Side-chain changes in an antibody against a Corynebacterium AraC effector-binding domain protein

The surface covered by the antibody was a patchwork of helices, loops and strand, with a hydrophobic patch set among charged and polar side chains. It belonged to an AraC effector-binding domain-containing protein from Corynebacterium, and the sequence used may represent only one domain of that protein. All structures and changes in binding described here came from a computational model that evaluated predicted interfaces, and none was measured.

Target sequence: MKIEMTTVPAHHILSIRDTVPLDSIPTFLKPSYERIEALVNEAGIKEEACRAYTYSMSPDEIDIAAAYVIAEQDLDVIRAAVEESNNSDSNGAFGGLELIEFDERNAAMTVHHGSYNKLGDSWSAFAQELATEGFKVSEPTFEDYVDRGDDSSTAEAVTNLYWYLSH

Starting antibody Fv: VH: QVQLVQSGAEVKKPGSSVKVSCEASGVDLDDYLYSWVRQAPGQGLEWMGGIDPLEGETNYAQKFQGRVTITADGLTSTVYMELSRLRSEDTAVYFCARWLNKAGGILNAFDIWGQGTMVTVSA VL: DIQMTQSPSSLSASVGDRVTITCRASQSIQKQLNWYQQKPGKAPSLLIFSADFLRSGVPSRFSGSGSGTDFTLTISSLQPEDFATYYCQQKKGDYITFGQGTKVEIK

Here is the predicted structure of the unmutated complex.
Amino acid sequence: MKIEMTTVPAHHILSIRDTVPLDSIPTFLKPSYERIEALVNEAGIKEEACRAYTYSMSPDEIDIAAAYVIAEQDLDVIRAAVEESNNSDSNGAFGGLELIEFDERNAAMTVHHGSYNKLGDSWSAFAQELATEGFKVSEPTFEDYVDRGDDSSTAEAVTNLYWYLSH
Amino acid sequence: QVQLVQSGAEVKKPGSSVKVSCEASGVDLDDYLYSWVRQAPGQGLEWMGGIDPLEGETNYAQKFQGRVTITADGLTSTVYMELSRLRSEDTAVYFCARWLNKAGGILNAFDIWGQGTMVTVSA
Amino acid sequence: DIQMTQSPSSLSASVGDRVTITCRASQSIQKQLNWYQQKPGKAPSLLIFSADFLRSGVPSRFSGSGSGTDFTLTISSLQPEDFATYYCQQKKGDYITFGQGTKVEIK
């Protein structure tokens, strides 16, 4: 496995965050991305990236967020749209829409090719390699869905896996 | 609630084929991996192969390569295993099982199993 | 092509005993090892994943340990309902291997 040390620039995410059972990640992420996508489309903007952030995990539950990275120029429009959506919309089964800021931070990164159903293998190998190398890591981690493939296949999908480093 | 419900018991003659079904409810089939695992009477568990329904990609244990075919149908939320050229030693209970391969890699296991399907091969 | 060897193949023990089952991989699998319990006439059920994480709802008398090639399942105080066969299982790449099983009988 090839690991790259990199710097994640400061950014903002439009996100829905909740704590869900470990086996419920797809049933959380899919409707959450649909809500986020609907908001950005109505606002007439295009996200910079589609990501999932993991803030913590236990044997029972995962604290996870569906996220779109929002460009600086679009923040005012998105903030207004989030406020309007939260005022007029009843909550779904999960958390509400939030706009969250991240500072620039160093991270380790690796690349996962292909099926999302095999991401666990890449995360396990990534975690083991970072531990063997003695890197000090911190929360959150995130998946960056760089290339999502096409409707009928994820064989060409590219997902970058990031783990923030401690200083 | 997620369940895996398998088709009923089968009695087959040597040289024939069997196709066992496994219907997943409460879940999108494409979000998980599935395997078939068999157990002959009084014996241990034996992995036969698996499928990624999202890609249609399959992998088979070498022992079963050329005799087993695993398929998935997203419209009916069903995984199938077909075993050909049956012999008496293929008499076993056949289980389908869901493999969870997400959650940052911590939960990488068969988390849900079907009830099993007895296949008896006798002349 | 990883072989998993369980020891012992069977054992008899009394209620309240500490029971230890071992599993050895033919090459390092890091912590990629799961334990399953199977009662007669039933499907297997997941007990422990990633060597030492106890699945929700599994009694705390069960524990797992190990990394690399040598792994242990421990039942700290055997109960009558623990009569079952226990399997270790690994996955390397796309291929899965089970240990041969350890049958636990209550005296």

Residues are numbered sequentially along each chain, without an antibody numbering scheme. The prefixes H: and L: mark the antibody's heavy and light chains, and residues without a prefix belong to the target. Each step was made on, and compared with, the best design so far, called the template.

In the starting complex, CDR-H1 lay against Pro26, Lys30 and Asn117, while CDR-H2 met Ser115, Lys118 and the region around Thr154. CDR-H3 stretched from Leu22, Asp23 and Met57 to the helix bearing Gly120, Asp121 and Ser124. The light chain also touched that helix, as well as Pro59.

Step 1. With H:E55R/H:G104F in place, predicted binding was far weaker than for the template. H:Glu55, in CDR-H2, had hydrogen-bonded to Ser153, Thr154 and Ala155, partly through their backbone, and H:Gly104, in CDR-H3, had grazed Met57, Trp123 and Ser124. The variant could not be placed reliably on the target, so its contacts were unknown. Charge reversal near Lys118 and crowding by the new ring were both plausible causes, but their effects could not be separated. The template was kept.

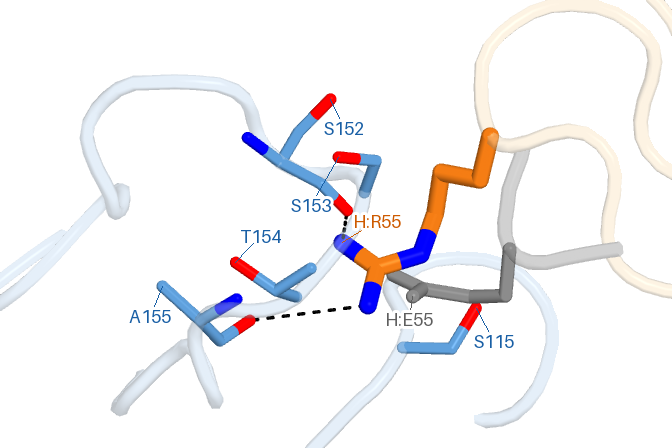
H:E55R beside Ser115 and Ser152 to Ala155, with the old side chain in gray, the new one in orange and the target's residues in blue. Dashes in these pictures mark polar contacts in a single prediction; a bond that most other predictions lack is treated as absent in the text.

Step 2. The consequence of H:N101S was a predicted loss of affinity. H:Asn101, in CDR-H3, had rested against Asn117, Lys118 and Gly120 and formed hydrogen bonds with Gly120 and Asp121. Serine retained only a bond to the Gly120 backbone, and H:Ala103 lost contact with Leu22. The shorter side chain probably could not span the groups reached by the amide, and asparagine was retained.

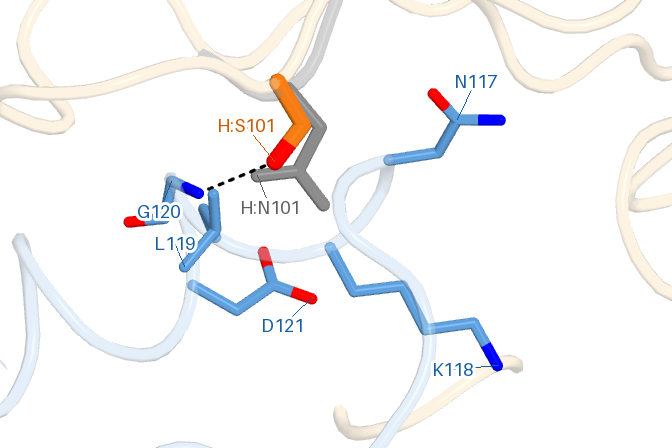
H:N101S and the target segment from Asn117 to Asp121.

Step 3. The modeled complex suggested that H:N108Y left binding about the same. H:Asn108, in CDR-H3, had made only glancing contact with Gly120, Asp121 and Ser124. Tyrosine merely brushed Ser124, while H:Asn101 lost its packing against Lys118. The position apparently had room for a ring but offered it little to bind, and the change was not adopted.

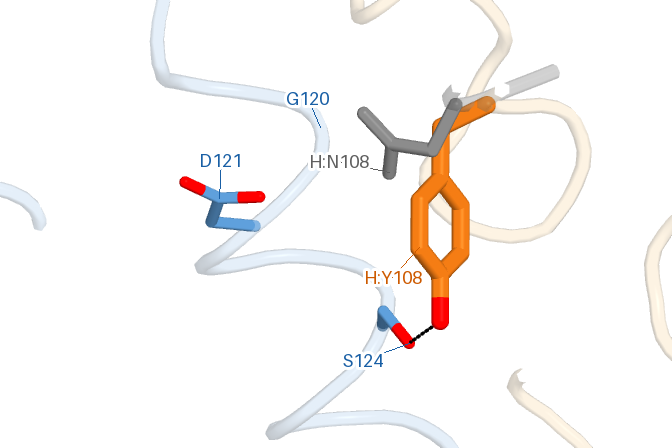
H:N108Y near Gly120, Asp121 and Ser124.

Step 4. With H:I106F/H:L107I in place, binding was predicted to be stronger than for the template. In CDR-H3, H:Ile106 had packed only against Met57, whereas phenylalanine spread across Leu22, Met57, Ser58 and Pro59. H:Ile107 preserved the contact that leucine had made with Leu22. Elsewhere, L:Ser56 gained a hydrogen bond to Asp60, although L:Asp94 came close to the like-charged Asp121 and H:Asn101 lost some of its contacts. Broader coverage of the hydrophobic patch was the likeliest explanation, but neither change was tested alone. Both were carried into the new template.

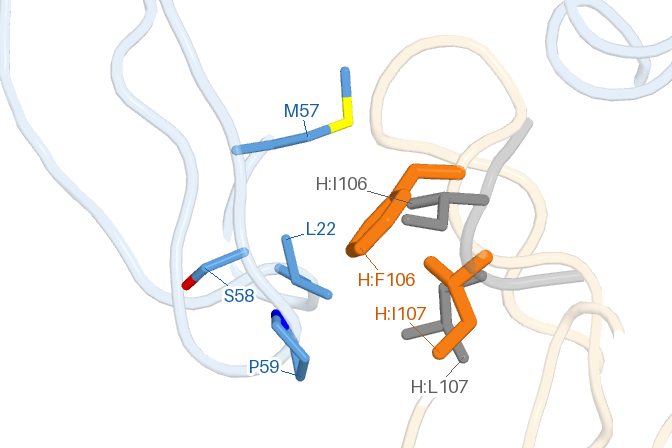
H:I106F/H:L107I at the patch formed by Leu22, Met57, Ser58 and Pro59.

Step 5. H:G104L brought a loss in computed affinity. Glycine had lain lightly against Trp123 and Ser124, and leucine made firmer contact with Met57 and Trp123. However, H:Phe106 lost Leu22, and the H:Gly105 backbone and H:Asn108 lost hydrogen bonds to Ser124. New contacts from H:Tyr32 to Pro26 and Asn117 did not compensate. The added side chain may have disturbed the fit of the loop, and the template stood.

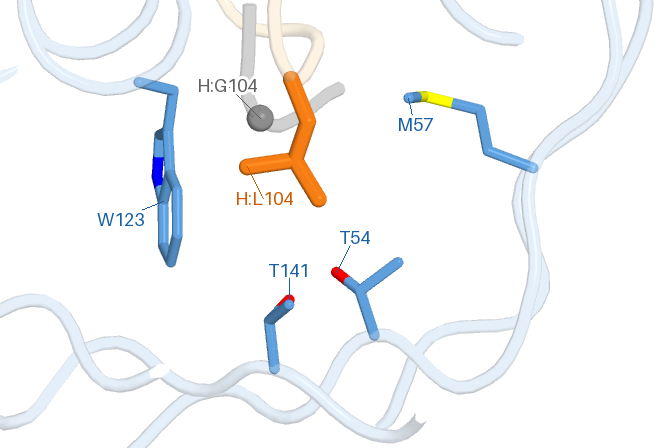
H:G104L among Thr54, Met57, Trp123 and Thr141.

Step 6. The model indicated that H:L33F/H:I107T greatly loosened binding. H:Leu33, in CDR-H1, had sat against Asn117, and H:Ile107 against Leu22. No dependable arrangement of the complex emerged for the variant. A rigid ring might have crowded Asn117, and the smaller, more polar threonine might have covered Leu22 poorly, but neither could be singled out. The pair was discarded.

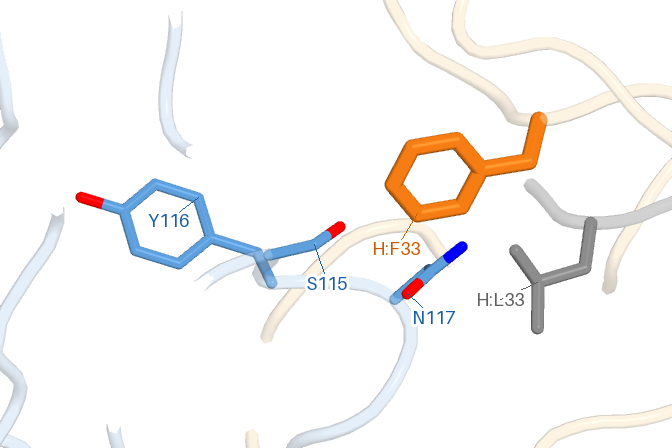
H:L33F beside Ser115, Tyr116 and Asn117.

Step 7. With H:E55D in place, the antibody was expected to bind more tightly than the template. Glutamate had packed and hydrogen-bonded against Ser153 and Thr154, whereas aspartate, shorter by a methylene group, only skimmed Ser115. H:Tyr32 gained contact with Pro26, but H:Asn108 lost its bond to Ser124 and L:Asp94 its salt bridge to Lys118. These contacts did not readily explain the gain, although they showed that the glutamate's hydrogen bonds were dispensable in the model. H:Asp55 joined the template.

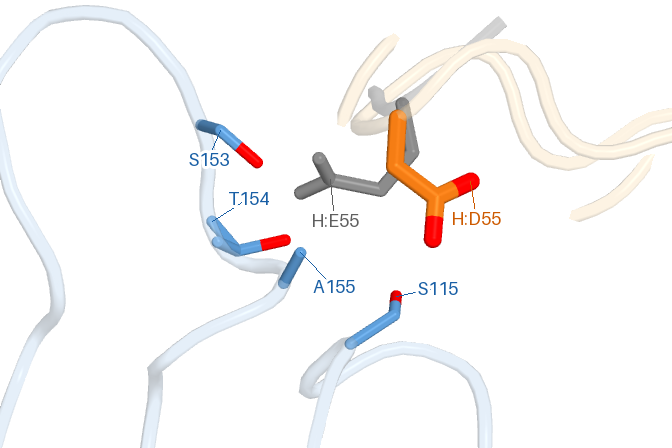
H:E55D near Ser115, Ser153, Thr154 and Ala155.

Step 8. For H:G105L/H:F106G, the calculated consequence was weaker binding. The pair moved bulk one position back along CDR-H3. Leucine reached Met57, replacing a glycine that had grazed Gly120, Trp123 and Ser124, but the new H:Gly106 kept only a trace of the ring's contact with the hydrophobic patch. H:Lys102 also lost Pro26, while H:Leu33 and H:Asn101 gained contact with Lys118. Leucine at the neighboring position seemed a poor substitute for the ring, and the template was unchanged.

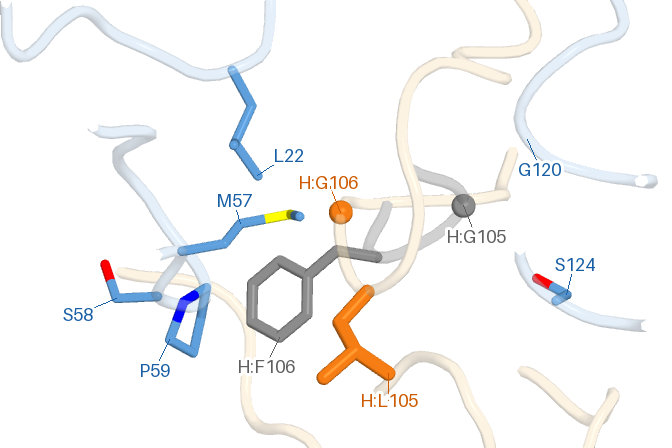
H:G105L/H:F106G with Leu22, Met57, Ser58, Pro59, Gly120 and Ser124.

Step 9. The modeled complex suggested that H:D31F/H:K102F weakened binding sharply. H:Asp31, in CDR-H1, had formed a salt bridge with Lys30, and H:Lys102, in CDR-H3, a hydrogen bond with Asn117. Both had also touched Pro26. The phenylalanines kept contact with Pro26, and H:Phe102 added Ile25, but the polar interactions disappeared, along with the salt bridge from H:Asp28 to Lys30. Extra nonpolar contact apparently could not replace these pairings, and neither change was kept.

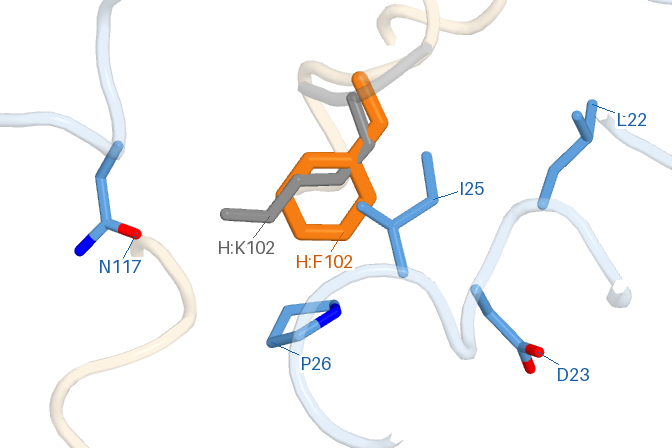
H:K102F near Leu22, Asp23, Ile25, Pro26 and Asn117.

Step 10. With L:K91M in place, predicted affinity exceeded that of the template. L:Lys91, in CDR-L3, had formed a salt bridge with Asp121, whereas methionine made no lasting contact with the target. Elsewhere, H:Asp52 and H:Asp55 gained salt bridges to Lys118, the framework residue L:Phe49 reached Leu22, and L:Asp94 no longer lay close to Asp121. The contacts from H:Asn101 to Gly120 and from L:Ser56 to Asp60 were lost. The benefit therefore seemed indirect, perhaps reflecting a small repositioning of the antibody. This variant became the template.

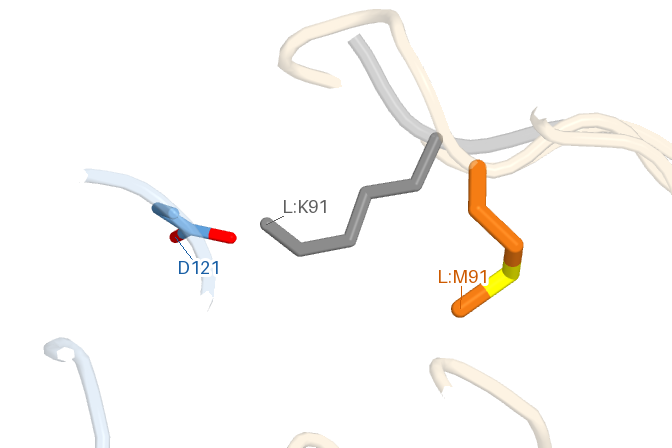
L:K91M and the target's Asp121.

Step 11. H:Y32L produced a large drop in predicted binding. H:Tyr32, in CDR-H1, had hydrogen-bonded to the Asp23 backbone while lying against Pro26. Leucine did neither and only brushed Asn117. The site appeared to suit the combination of a flat ring and a hydroxyl group, so tyrosine stayed.

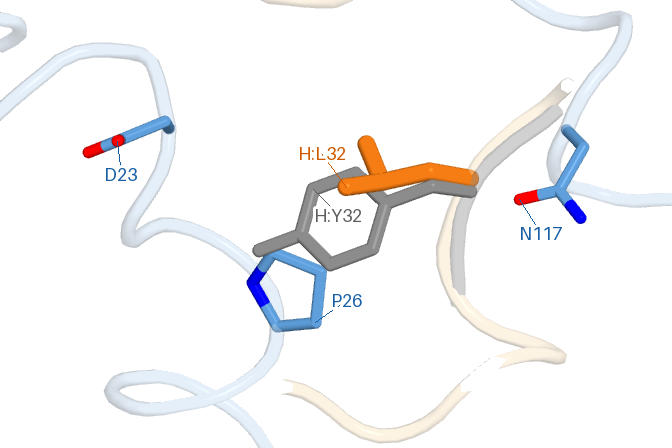
H:Y32L with Asp23, Pro26 and Asn117.

Step 12. The calculations suggested that H:G105P/H:F106G made binding much weaker. Proline contacted Met57 where glycine had grazed Gly120 and Ser124, but H:Gly106 gave up almost all of the hydrophobic patch. L:Phe49 also lost Leu22, although H:Asn101 regained Gly120. As in step 8, removal of the ring was a likely contributor, and proline may additionally have restricted the loop's backbone. The template was retained.

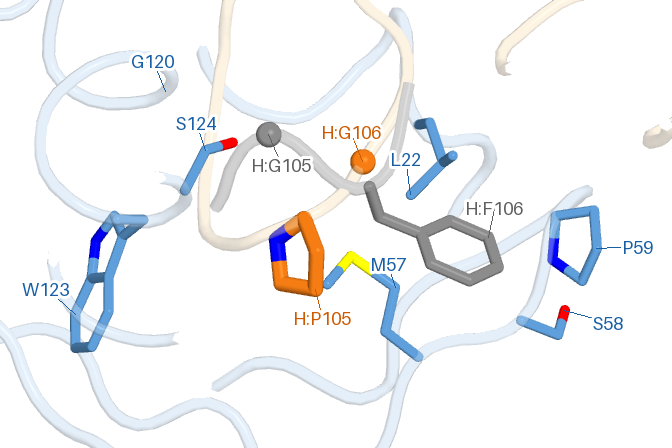
H:G105P/H:F106G between Leu22, Met57, Ser58 and Pro59 and the helix residues Gly120, Trp123 and Ser124.

Step 13. With H:D31G in place, modeled binding was weaker than for the template. Aspartate had packed against Pro26 and paired with Lys30, whereas glycine made only faint contact with Pro26 and Asn117. This single change supported a role for the aspartate that step 9 could not isolate. Both replacements had removed the salt bridge, which pointed to the value of a negative charge here. H:Asp31 was kept.

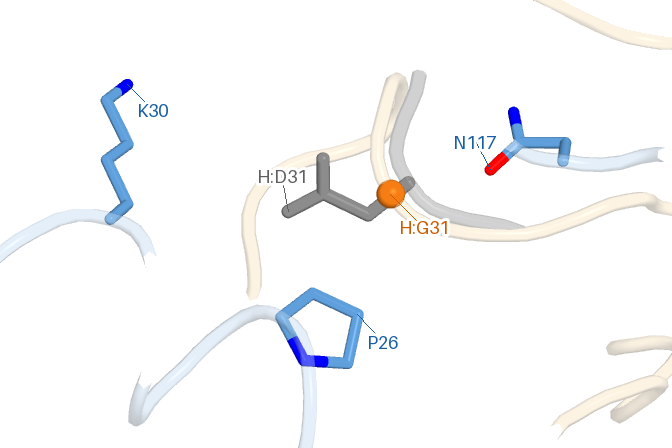
H:D31G near Pro26, Lys30 and Asn117.

Step 14. H:G104L, repeated on the current template, led to a predicted loss of affinity. Glycine had skimmed Gly120, Trp123 and Ser124, while leucine nestled against Thr54, Met57 and Trp123, and H:Asn101 regained Gly120. The neighboring losses seen in step 5 did not recur, so the contacts did not account for the result. A backbone conformation easier for glycine to adopt was one explanation consistent with both steps. Glycine remained.

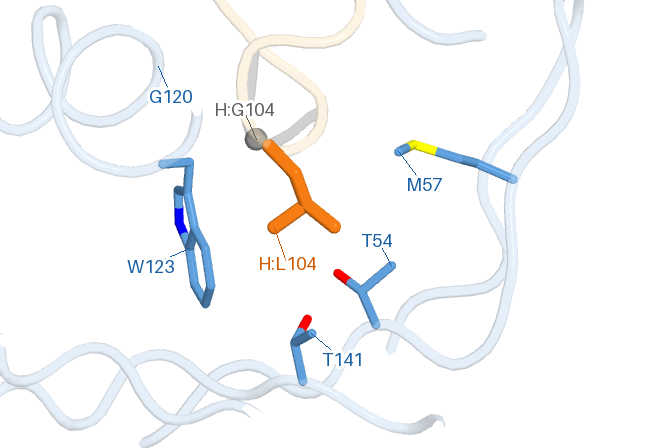
H:G104L with Thr54, Met57, Gly120, Trp123 and Thr141.

Step 15. The modeled complex suggested that H:G105Q loosened binding severely. Glycine had lain lightly against Gly120 and Ser124. Glutamine extended toward Met57, Trp123, Ser124, Ala127 and Trp163 without engaging any firmly, and both H:Phe106 and L:Phe49 lost Leu22. A polar amide in largely nonpolar surroundings may have been costly and may also have displaced the loop. The template was left as it was.

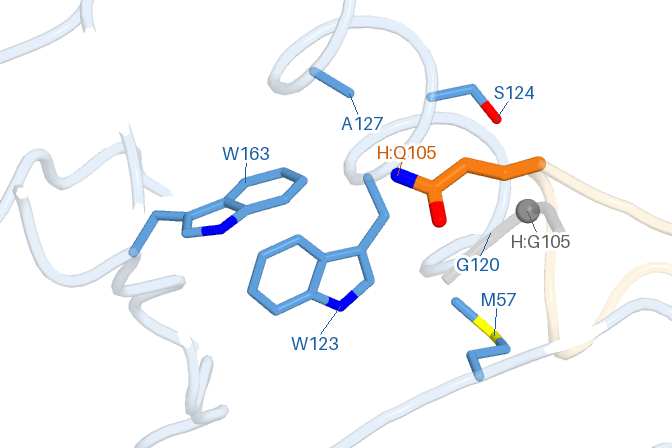
H:G105Q among Met57, Gly120, Trp123, Ser124, Ala127 and Trp163.

The best design overall was the template from step 10, carrying H:E55D/H:I106F/H:L107I/L:K91M. Its interface was modeled with confidence, and it was predicted to bind far more strongly than the starting antibody.

Final antibody Fv: VH: QVQLVQSGAEVKKPGSSVKVSCEASGVDLDDYLYSWVRQAPGQGLEWMGGIDPLDGETNYAQKFQGRVTITADGLTSTVYMELSRLRSEDTAVYFCARWLNKAGGFINAFDIWGQGTMVTVSA VL: DIQMTQSPSSLSASVGDRVTITCRASQSIQKQLNWYQQKPGKAPSLLIFSADFLRSGVPSRFSGSGSGTDFTLTISSLQPEDFATYYCQQMKGDYITFGQGTKVEIK

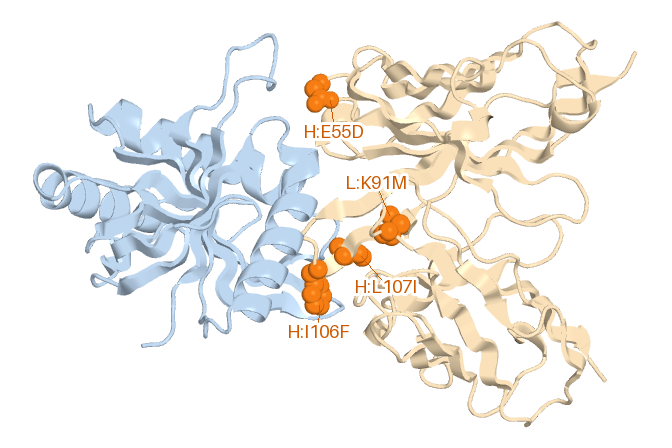
The whole final complex, with the target in pale blue, the antibody in pale orange and the side chains that differ from the start as orange spheres.

The predictions favored broad nonpolar coverage of Leu22, Met57, Ser58 and Pro59, supplied by the ring of H:Phe106 together with H:Ile107, L:Phe49 and L:Phe53. Around this patch, they favored matched polar partners: H:Tyr32 for the Asp23 backbone and Pro26, the acidic H:Asp31 for Lys30, and the amide of H:Asn101 for Asp121. In the final model, H:Asp28 also paired with Lys30, H:Arg98 with Asp23, and H:Lys102 with Asn117, while H:Asp52, H:Asp55 and H:Glu57 gathered around Lys118. Aspartate was preferred to glutamate at H:55, and neutral methionine to lysine at L:91.

The predictions argued against replacing H:Gly104 or H:Gly105 with larger residues, and against shortening H:Asn101, H:Tyr32 or H:Asp31. Designs that removed the ring at H:106, or exchanged the charged residues near Pro26 for aromatic ones, also fared poorly, although those changes were tested only in pairs. Added contact alone was an unreliable guide, and the modeled target favored a ring on its hydrophobic patch, glycines just before that ring, and acidic side chains facing its lysines.